The target was the kinesin light chain of Agaricus bisporus var. burnettii.

Target sequence: MTSPAEGPPLRLLALDGGGIRGLSELLVLKEVMHQLMGVLSGLALVYSEQGQWKEAEALQMMVMEKRKRLLGDDHPHTLTSMGNLALTYWNLGQREEAEELEVMMEKRQQLSDDDYDC

Starting binder sequence: EVISILDIFFKDGELIGTITVEYDEDGDREIKTIKMKGPISSENFERMVKKHIKEAFDMARKKGKEIKSMNRDLYENPKENKMRLVTTVELEN

Here is the predicted structure of the unmutated complex.
């Protein structure tokens, strides 16, 4: 019986022999980091569901920072990261920080809706 | 095969990482352990992941073998503020 508390691992980058020759450490790192940002975002949500808001904040800031650099401030994944962090700020009692992020998200969403309706 | 394990602990604003790289085939066994730490940041997290990956490749190259496959598994233990990343490199000669 597998332990219910631990579950199976999440398989990240898997490479078989047909495609491995010449693969560089840098390419592997880039792909793994991309996948890990999504995983860290999910882990942060688990922390928040367990009431571990400071741990969630730390991971969510890491993910948001990396996504801003890689994808840009307006990318849907970046906006999702901002929303998750705003919720975490709210639960930490950091109301001003939470409201600031929510305002920024609304402005970006409003601009996008205006463009689409044109 | 080469097995590289990165254990990361998140606590008190710090990332604490331990990398253990093991090769054990045909009586040739080598184990290397590396400890790292730094403030919680994307740079320090990436530095630990980069080192973890580099050590797995370095061990394979040191043994002069071709890489047949590579798998990477993530284990999470949110209760203990820990994650474990395991890179398994299957080798062929």
């Amino acid at each position: 019986m597998t332990s219910p508390a631990e579950g199976p691992p999440l398989r990240l980058l898997a490479l078989d022999g047909g495609g491995i020759r010449g693969l560089s450490e840098l390419l592997v790192l880039k792909e793994v980091m991309h996948q890990l940002m999504g995983v860290l975002s999910g882990l942060a949500l688990v922390y928040s569901e367990q009431g571990q808001w400071k741990e969630a904040e730390a991971l969510q800031m890491m993910v948001m920072e990396k996504r801003k650099r890689l994808l840009g401030d307006d990318h849907p994944h970046t906006l999702t990261s901002m929303g998750n962090l705003a919720l975490t700020y709210w639960n930490l009692g950091q109301r001003e920080e939470a409201e600031e992020l929510e305002v920024m998200m609304e402005k970006r969403q409003q601009l996008s809706d205006d463009d689409y309706d044109c | 095969e080469v097995i590289s394990i990165l254990d990361i602990f998140f606590k008190d604003g710090e990332l604490i990482g331990t990398i253990t790289v093991e090769y054990d085939e045909d009586g040739d066994r080598e184990i290397k352990t590396i400890k790292m730490k730094g403030p919680i940041s994307s740079e320090n997290f990436e530095r630990m992941v980069k080192k973890h990956i580099k050590e797995a490749f370095d061990m394979a190259r040191k043994k002069g073998k071709e890489i047949k496959s590579m798998n990477r598994d993530l284990y999470e233990n949110p209760k203990e503020n820990k994650m474990r990343l395991v890179t398994t490199v299957e080798l062929e000669n």

Every structure and outcome you will meet here came from computational prediction, and none was measured in a laboratory.

## Design 1: L85Y

Once L85Y was introduced, the predicted interaction weakened sharply. The binder's Leu85, on strand 5, had only grazed the target's Leu12 and Leu36. With tyrosine, the complex could not be modelled reliably, so we can only suspect that the ring was too bulky there.

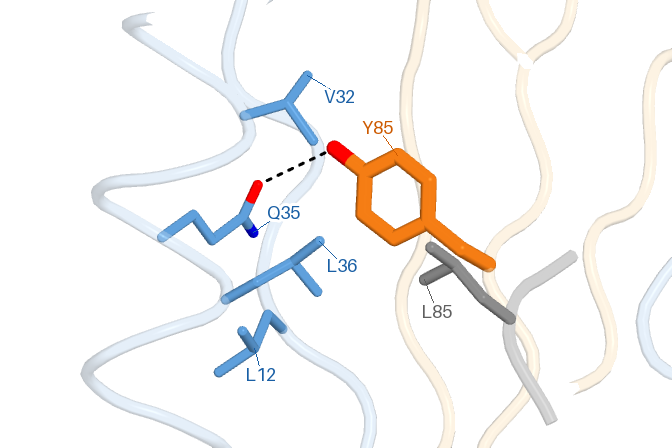
L85Y near the target's Leu12, Val32, Gln35 and Leu36, with the old side chain gray, the new one orange and target residues blue. Only one of the repeated predictions is pictured each time, with dashes for its possible hydrogen bonds; the text follows the consensus of the predictions, so the two can differ.

## Design 2: K54I

K54I likely made the binder neither tighter nor looser than the baseline, still our starting sequence. Lysine and isoleucine alike, on helix 1, merely brushed the target's Glu25. Elsewhere the binder's Asn81 reached the target's Tyr47, to no evident benefit.

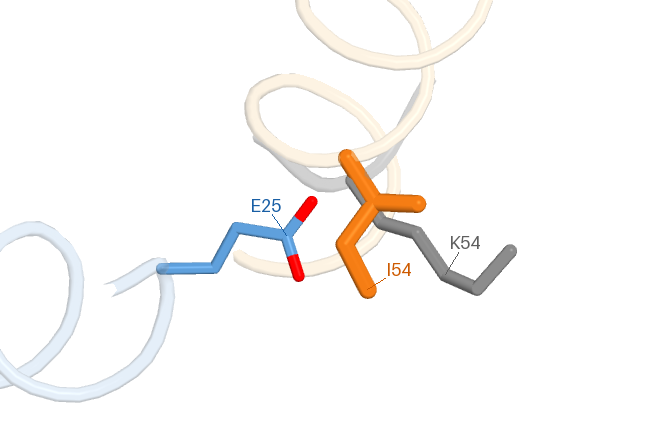
K54I beside the target's Glu25.

## Design 3: F45I

Against the baseline, F45I likely lost on binding by a wide margin. From helix 1, the binder's Phe45 had nestled among the target's Met33, Leu36, Met37, Leu40 and Met62. Isoleucine gave no trustworthy placement. Presumably a smaller, branched side chain could not fill that hydrophobic pocket.

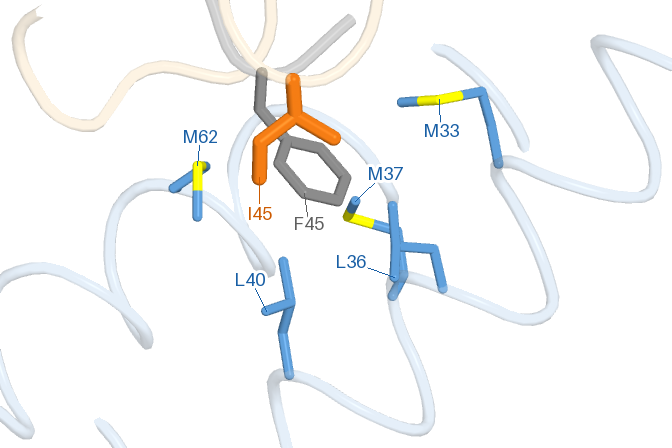
F45I among the target's Met33, Leu36, Met37, Leu40 and Met62.

## Design 4: F10Y

F10Y weakened predicted binding to the target. The binder's Phe10, on strand 1, had rested against the target's Leu59. Tyrosine instead met the target's Leu43 and Tyr47, with a backbone hydrogen bond to the latter. Perhaps the hydroxyl drew the ring away from a more valuable nonpolar contact.

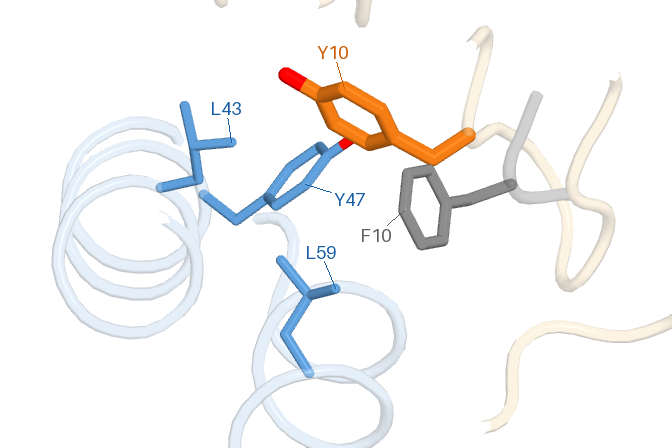
F10Y with the target's Leu43, Tyr47 and Leu59.

## Design 5: L74Y

With L74Y in place, the modelled interaction strengthened greatly. The binder's Leu74, on strand 4, had touched the target's Leu10, Leu12 and Val39 and made a backbone hydrogen bond with Leu10. Tyrosine let go of Leu10 in this model but kept the others and reached Leu36, while the binder's Phe10 gained the target's Tyr47.

The broad ring probably filled the space between the target's strand and helix better. We carried this replacement forward as the new baseline.

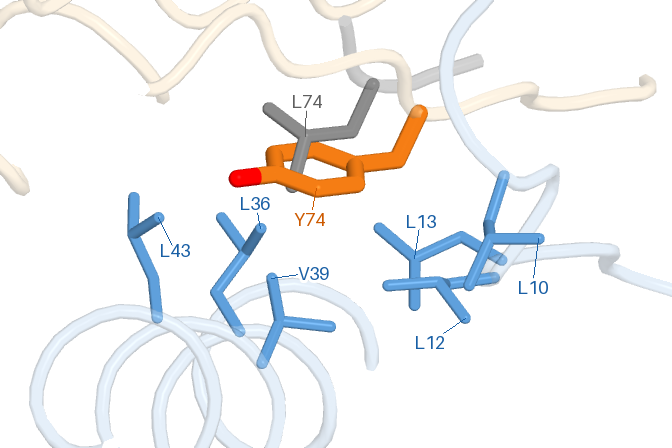
L74Y with the target's Leu10, Leu12, Leu36 and Val39.

## Design 6: E46K

E46K likely made a far looser binder than the baseline. The binder's Glu46, on helix 1, had lain against the target's Leu29 and Met33 and formed a salt bridge with its Lys66. The lysine variant had no dependable position on the target, plausibly because reversing the charge turned attraction into repulsion.

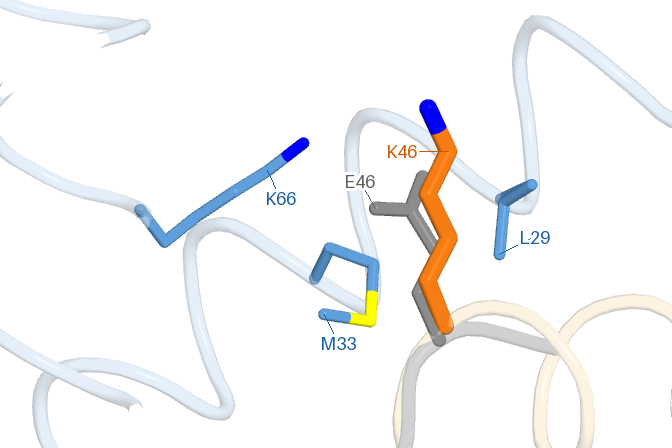
E46K, overlaid on the baseline's pose, near the target's Leu29, Met33 and Lys66.

## Design 7: S42D

Compared with the baseline, S42D was predicted to lose heavily on binding. The binder's Ser42, on helix 1, had touched the target's Met62 and made a backbone hydrogen bond to its Glu65. Aspartate traded these for contact with the target's Lys66 and a salt bridge with its Arg69.

Farther off, the binder's Glu76 gained the target's Leu43, but the binder's Tyr75 left the target's Pro9, and the binder's Pro78 lost its backbone hydrogen bond to the target's Tyr47. The new salt bridge apparently could not pay for a disturbed fit.

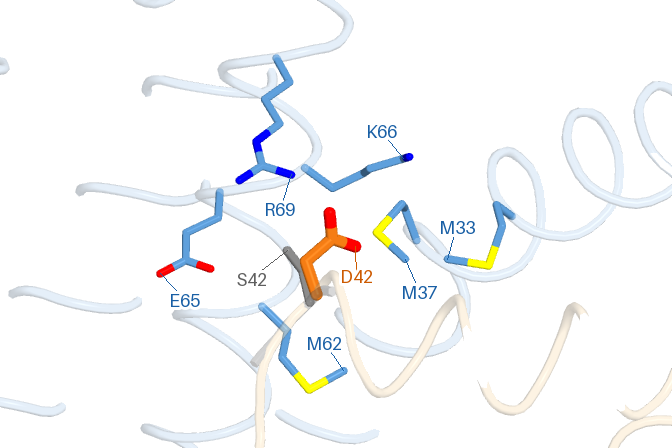
S42D with the target's Met62, Glu65, Lys66 and Arg69.

## Design 8: Y74I

Y74I greatly weakened computed binding. Like tyrosine, isoleucine touched the target's Leu12, Leu36 and Val39, and it even made a backbone hydrogen bond with Leu10, although the binder's Pro78 lost its bond to the target's Tyr47. These contacts hardly explained so large a drop. Since leucine had also trailed tyrosine, ring size or shape probably mattered.

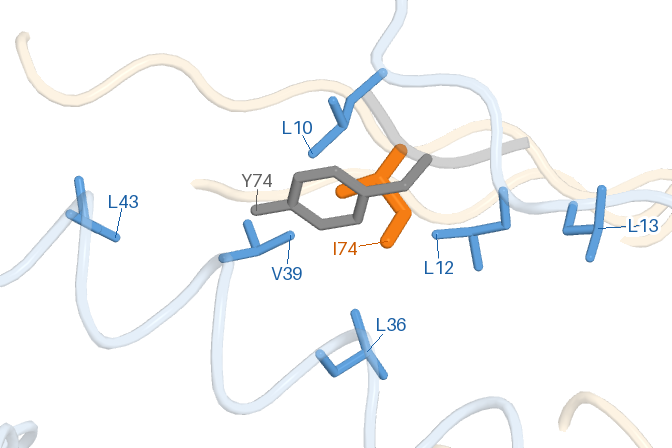
Y74I with the target's Leu10, Leu12, Leu36 and Val39.

## Design 9: F45Y

Once F45Y went in, the predicted interaction became much weaker. Phenylalanine had occupied the target's pocket of methionines and leucines, whereas tyrosine yielded no credible complex. Burying a hydroxyl there was probably costly. Recall the isoleucine: this pocket seemed particular about both shape and polarity.

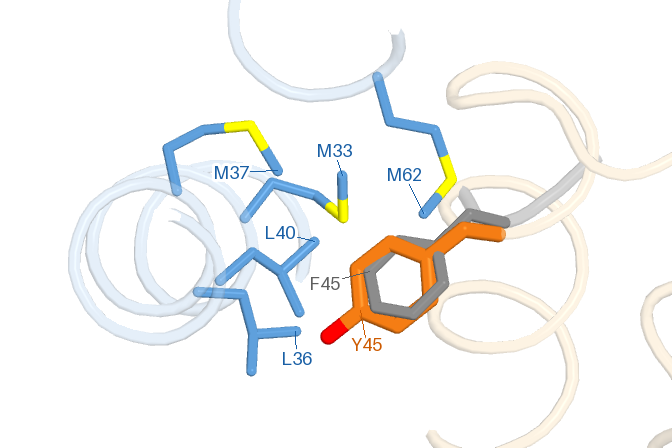
F45Y, overlaid on the baseline's pose, among the target's Met33, Leu36, Met37, Leu40 and Met62.

## Design 10: P78L

P78L likely left the binder much looser than the baseline. From a loop, the binder's Pro78 had touched the target's Leu43 and made that backbone hydrogen bond to Tyr47. Leucine kept Leu43 and reached the target's Val46 but lost the bond, and the binder's Asp73 no longer nestled against the target's Arg11. Proline's rigidity may have held the loop in position.

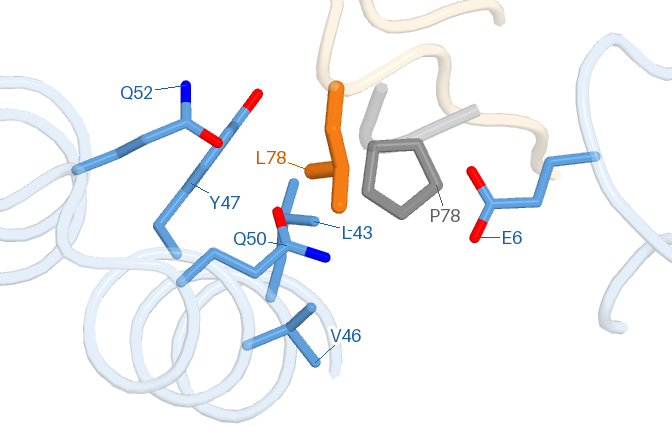
P78L with the target's Leu43, Val46 and Tyr47.

## Design 11: D73N

Against the baseline, D73N likely lost badly on binding. The binder's Asp73, on strand 4, had formed a salt bridge with the target's Arg11, which neutral asparagine scarcely reached. The binder's Val49 gained the target's Val32, but its Tyr74, Tyr75 and Pro78 lost links to the target's Leu12, Pro9 and Tyr47, respectively. The charge pair seemed to anchor this whole stretch.

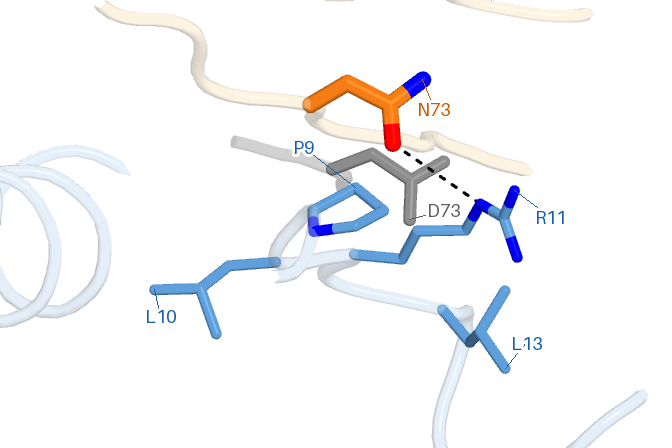
D73N with the target's Pro9, Leu10, Arg11 and Leu13.

## Design 12: N81L

N81L sharply reduced predicted binding. The binder's Asn81, on strand 5, had hydrogen-bonded to the target's Tyr47, while leucine could only lean against it. The binder's Phe10 also slipped off that tyrosine, and its Asp73 lost close packing with the target's Arg11. This spot apparently needed a polar partner.

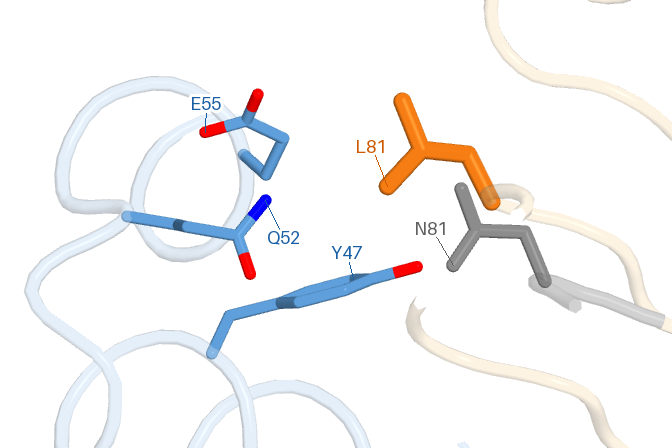
N81L with the target's Tyr47, Gln52 and Glu55.

## Design 13: R72V

After R72V was introduced, the modelled interaction strengthened. In the baseline, the binder's Arg72, on strand 4, had touched only the target's Val32. Valine kept that contact, settled against the target's Leu12 and Leu13, and made backbone hydrogen bonds with both. The binder's Met70 and Leu85 also gained the target's Val28 and Leu36, respectively.

Valine favors strands and is nonpolar, which probably helped the chains pair in these hydrophobic surroundings. Our baseline now carried L74Y/R72V.

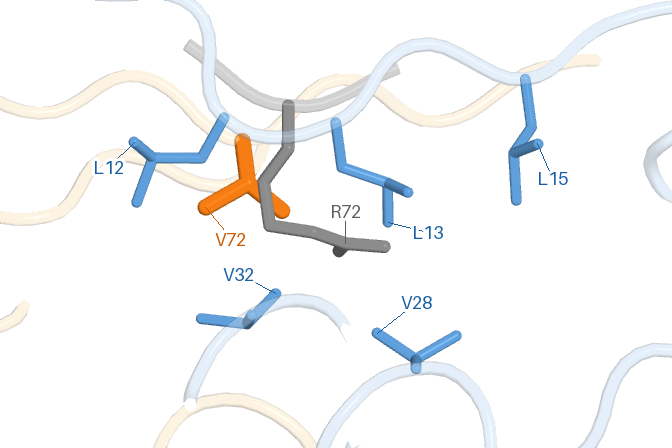
R72V with the target's Leu12, Leu13, Val28 and Val32.

## Design 14: N77H

N77H likely made the binder no tighter and no looser than the baseline. The binder's Asn77, on strand 4, had skimmed the target's Ser3, and histidine skimmed Ser3 and Glu6. Neither seemed engaged enough to matter.

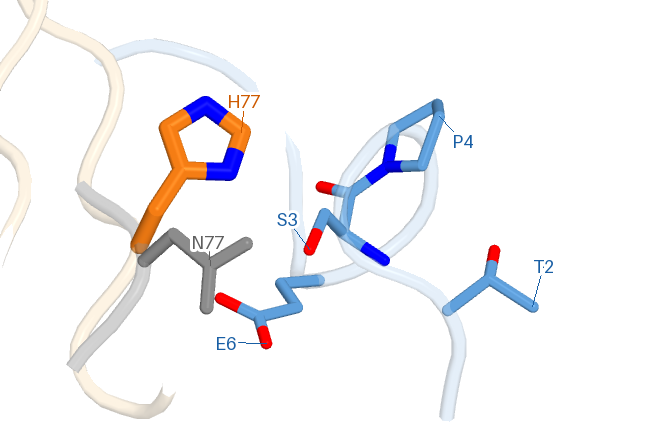
N77H near the target's Ser3 and Glu6.

## Design 15: E76K

Set against the baseline, E76K likely lost on binding. The binder's Glu76, on strand 4, had fitted against the target's Pro4 and Leu43, whereas lysine only glanced off the target's Glu6. The binder's Tyr74 and Pro78 also lost the target's Leu36 and Leu43, respectively. With no salt bridge broken, disturbed packing was the likelier cause.

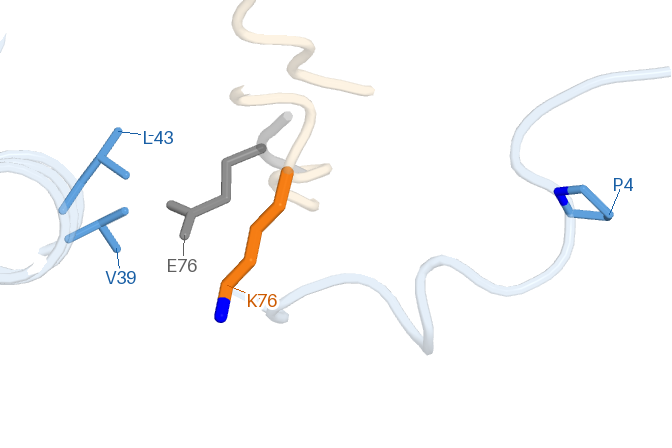
E76K with the target's Pro4, Val39 and Leu43.

## Design 16: V72I

V72I left predicted binding essentially unchanged, so we kept valine. Isoleucine preserved the backbone hydrogen bonds with the target's Leu12 and Leu13 and still touched Leu13, but gave up packing with Leu12 and Val32. The binder's Asn77 gained the target's Glu6. Both branched side chains supported strand pairing, which perhaps counted most.

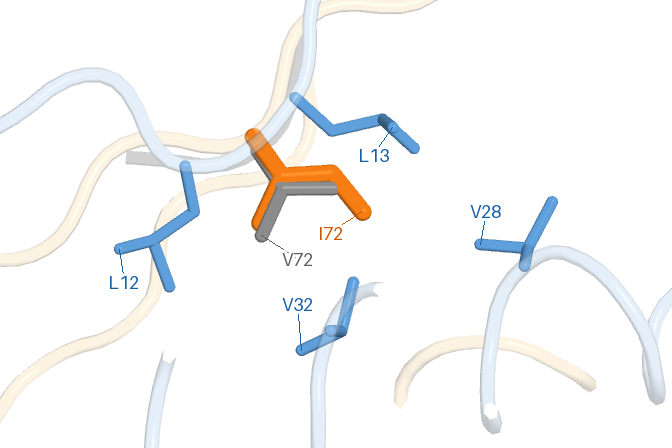
V72I with the target's Leu12, Leu13, Val28 and Val32.

## Design 17: L85F

Once L85F was in, the computed interaction weakened drastically. The binder's Leu85 had by now settled against the target's Leu36. Phenylalanine added the target's Leu12, and the binder's Met83 reached the target's Leu59. But the binder's Phe45, Val49 and Asn81 lost their links to the target's Met37, Leu36 and Tyr47, respectively. Since tyrosine had also fared poorly, an aromatic ring here probably crowded the interface.

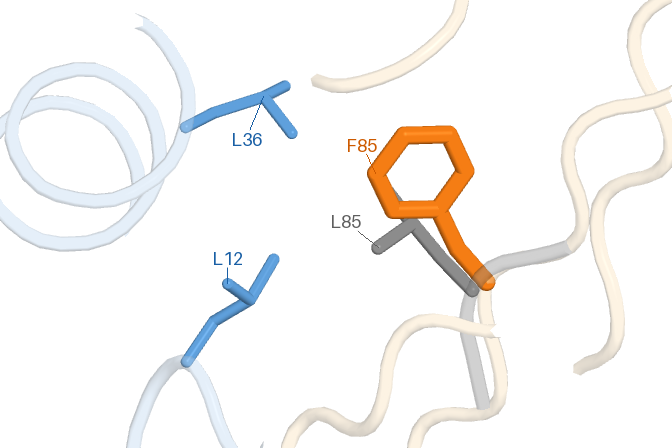
L85F with the target's Leu12 and Leu36.

## Design 18: K54R

K54R likely produced a binder about as tight as the baseline. Where lysine had hardly reached the target's Glu25, arginine pressed against it and formed a salt bridge. Yet like isoleucine it brought no predicted gain, suggesting that this position was peripheral, and lysine stayed.

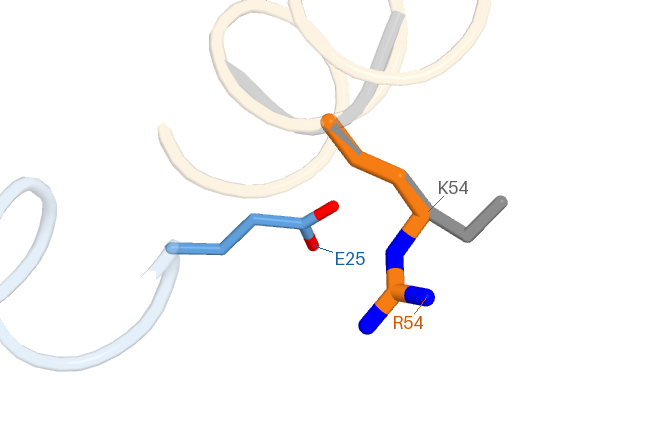
K54R beside the target's Glu25.

## What the predictions favored

The best design overall carried L74Y/R72V. It had a confidently modelled interface and was predicted to bind far better than the start.

Final binder sequence: EVISILDIFFKDGELIGTITVEYDEDGDREIKTIKMKGPISSENFERMVKKHIKEAFDMARKKGKEIKSMNVDYYENPKENKMRLVTTVELEN

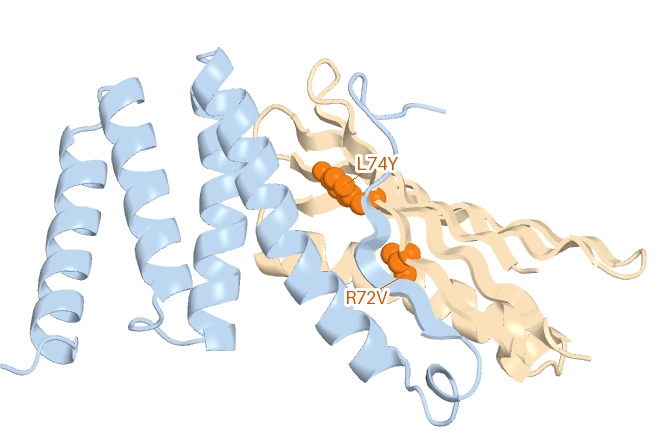
The whole final complex, with the target pale blue, the binder pale orange and the side chains that differ from the start as orange spheres.

So what did this target want? First, the predictions favored a binder strand paired with the target's strand around Leu10 to Leu15. That strand did best with valine or isoleucine at 72, aspartate at 73 facing the target's Arg11, tyrosine at 74 and glutamate at 76.

Second, they favored a helix that set Phe45 into the target's methionine and leucine pocket, with a small serine at 42 and an acidic Glu46 facing the target's Lys66. The binder's Val49, Ile53 and Phe57 extended that hydrophobic face, though they were never varied.

Around the target's Tyr47, the preferred binder residues were a rigid Pro78, a hydrogen-bonding Asn81 and a nonpolar Phe10. Binder positions 54 and 77 tolerated what was tried.

The predictions argued against aromatic rings in place of the binder's Leu85, added hydroxyls at 10 or 45, smaller aliphatic residues at 45 or 74, aspartate at 42, and giving up the acidic residues at 46, 73 or 76. A new salt bridge or extra hydrophobic contact was not enough in itself, especially when existing contacts were lost along the way.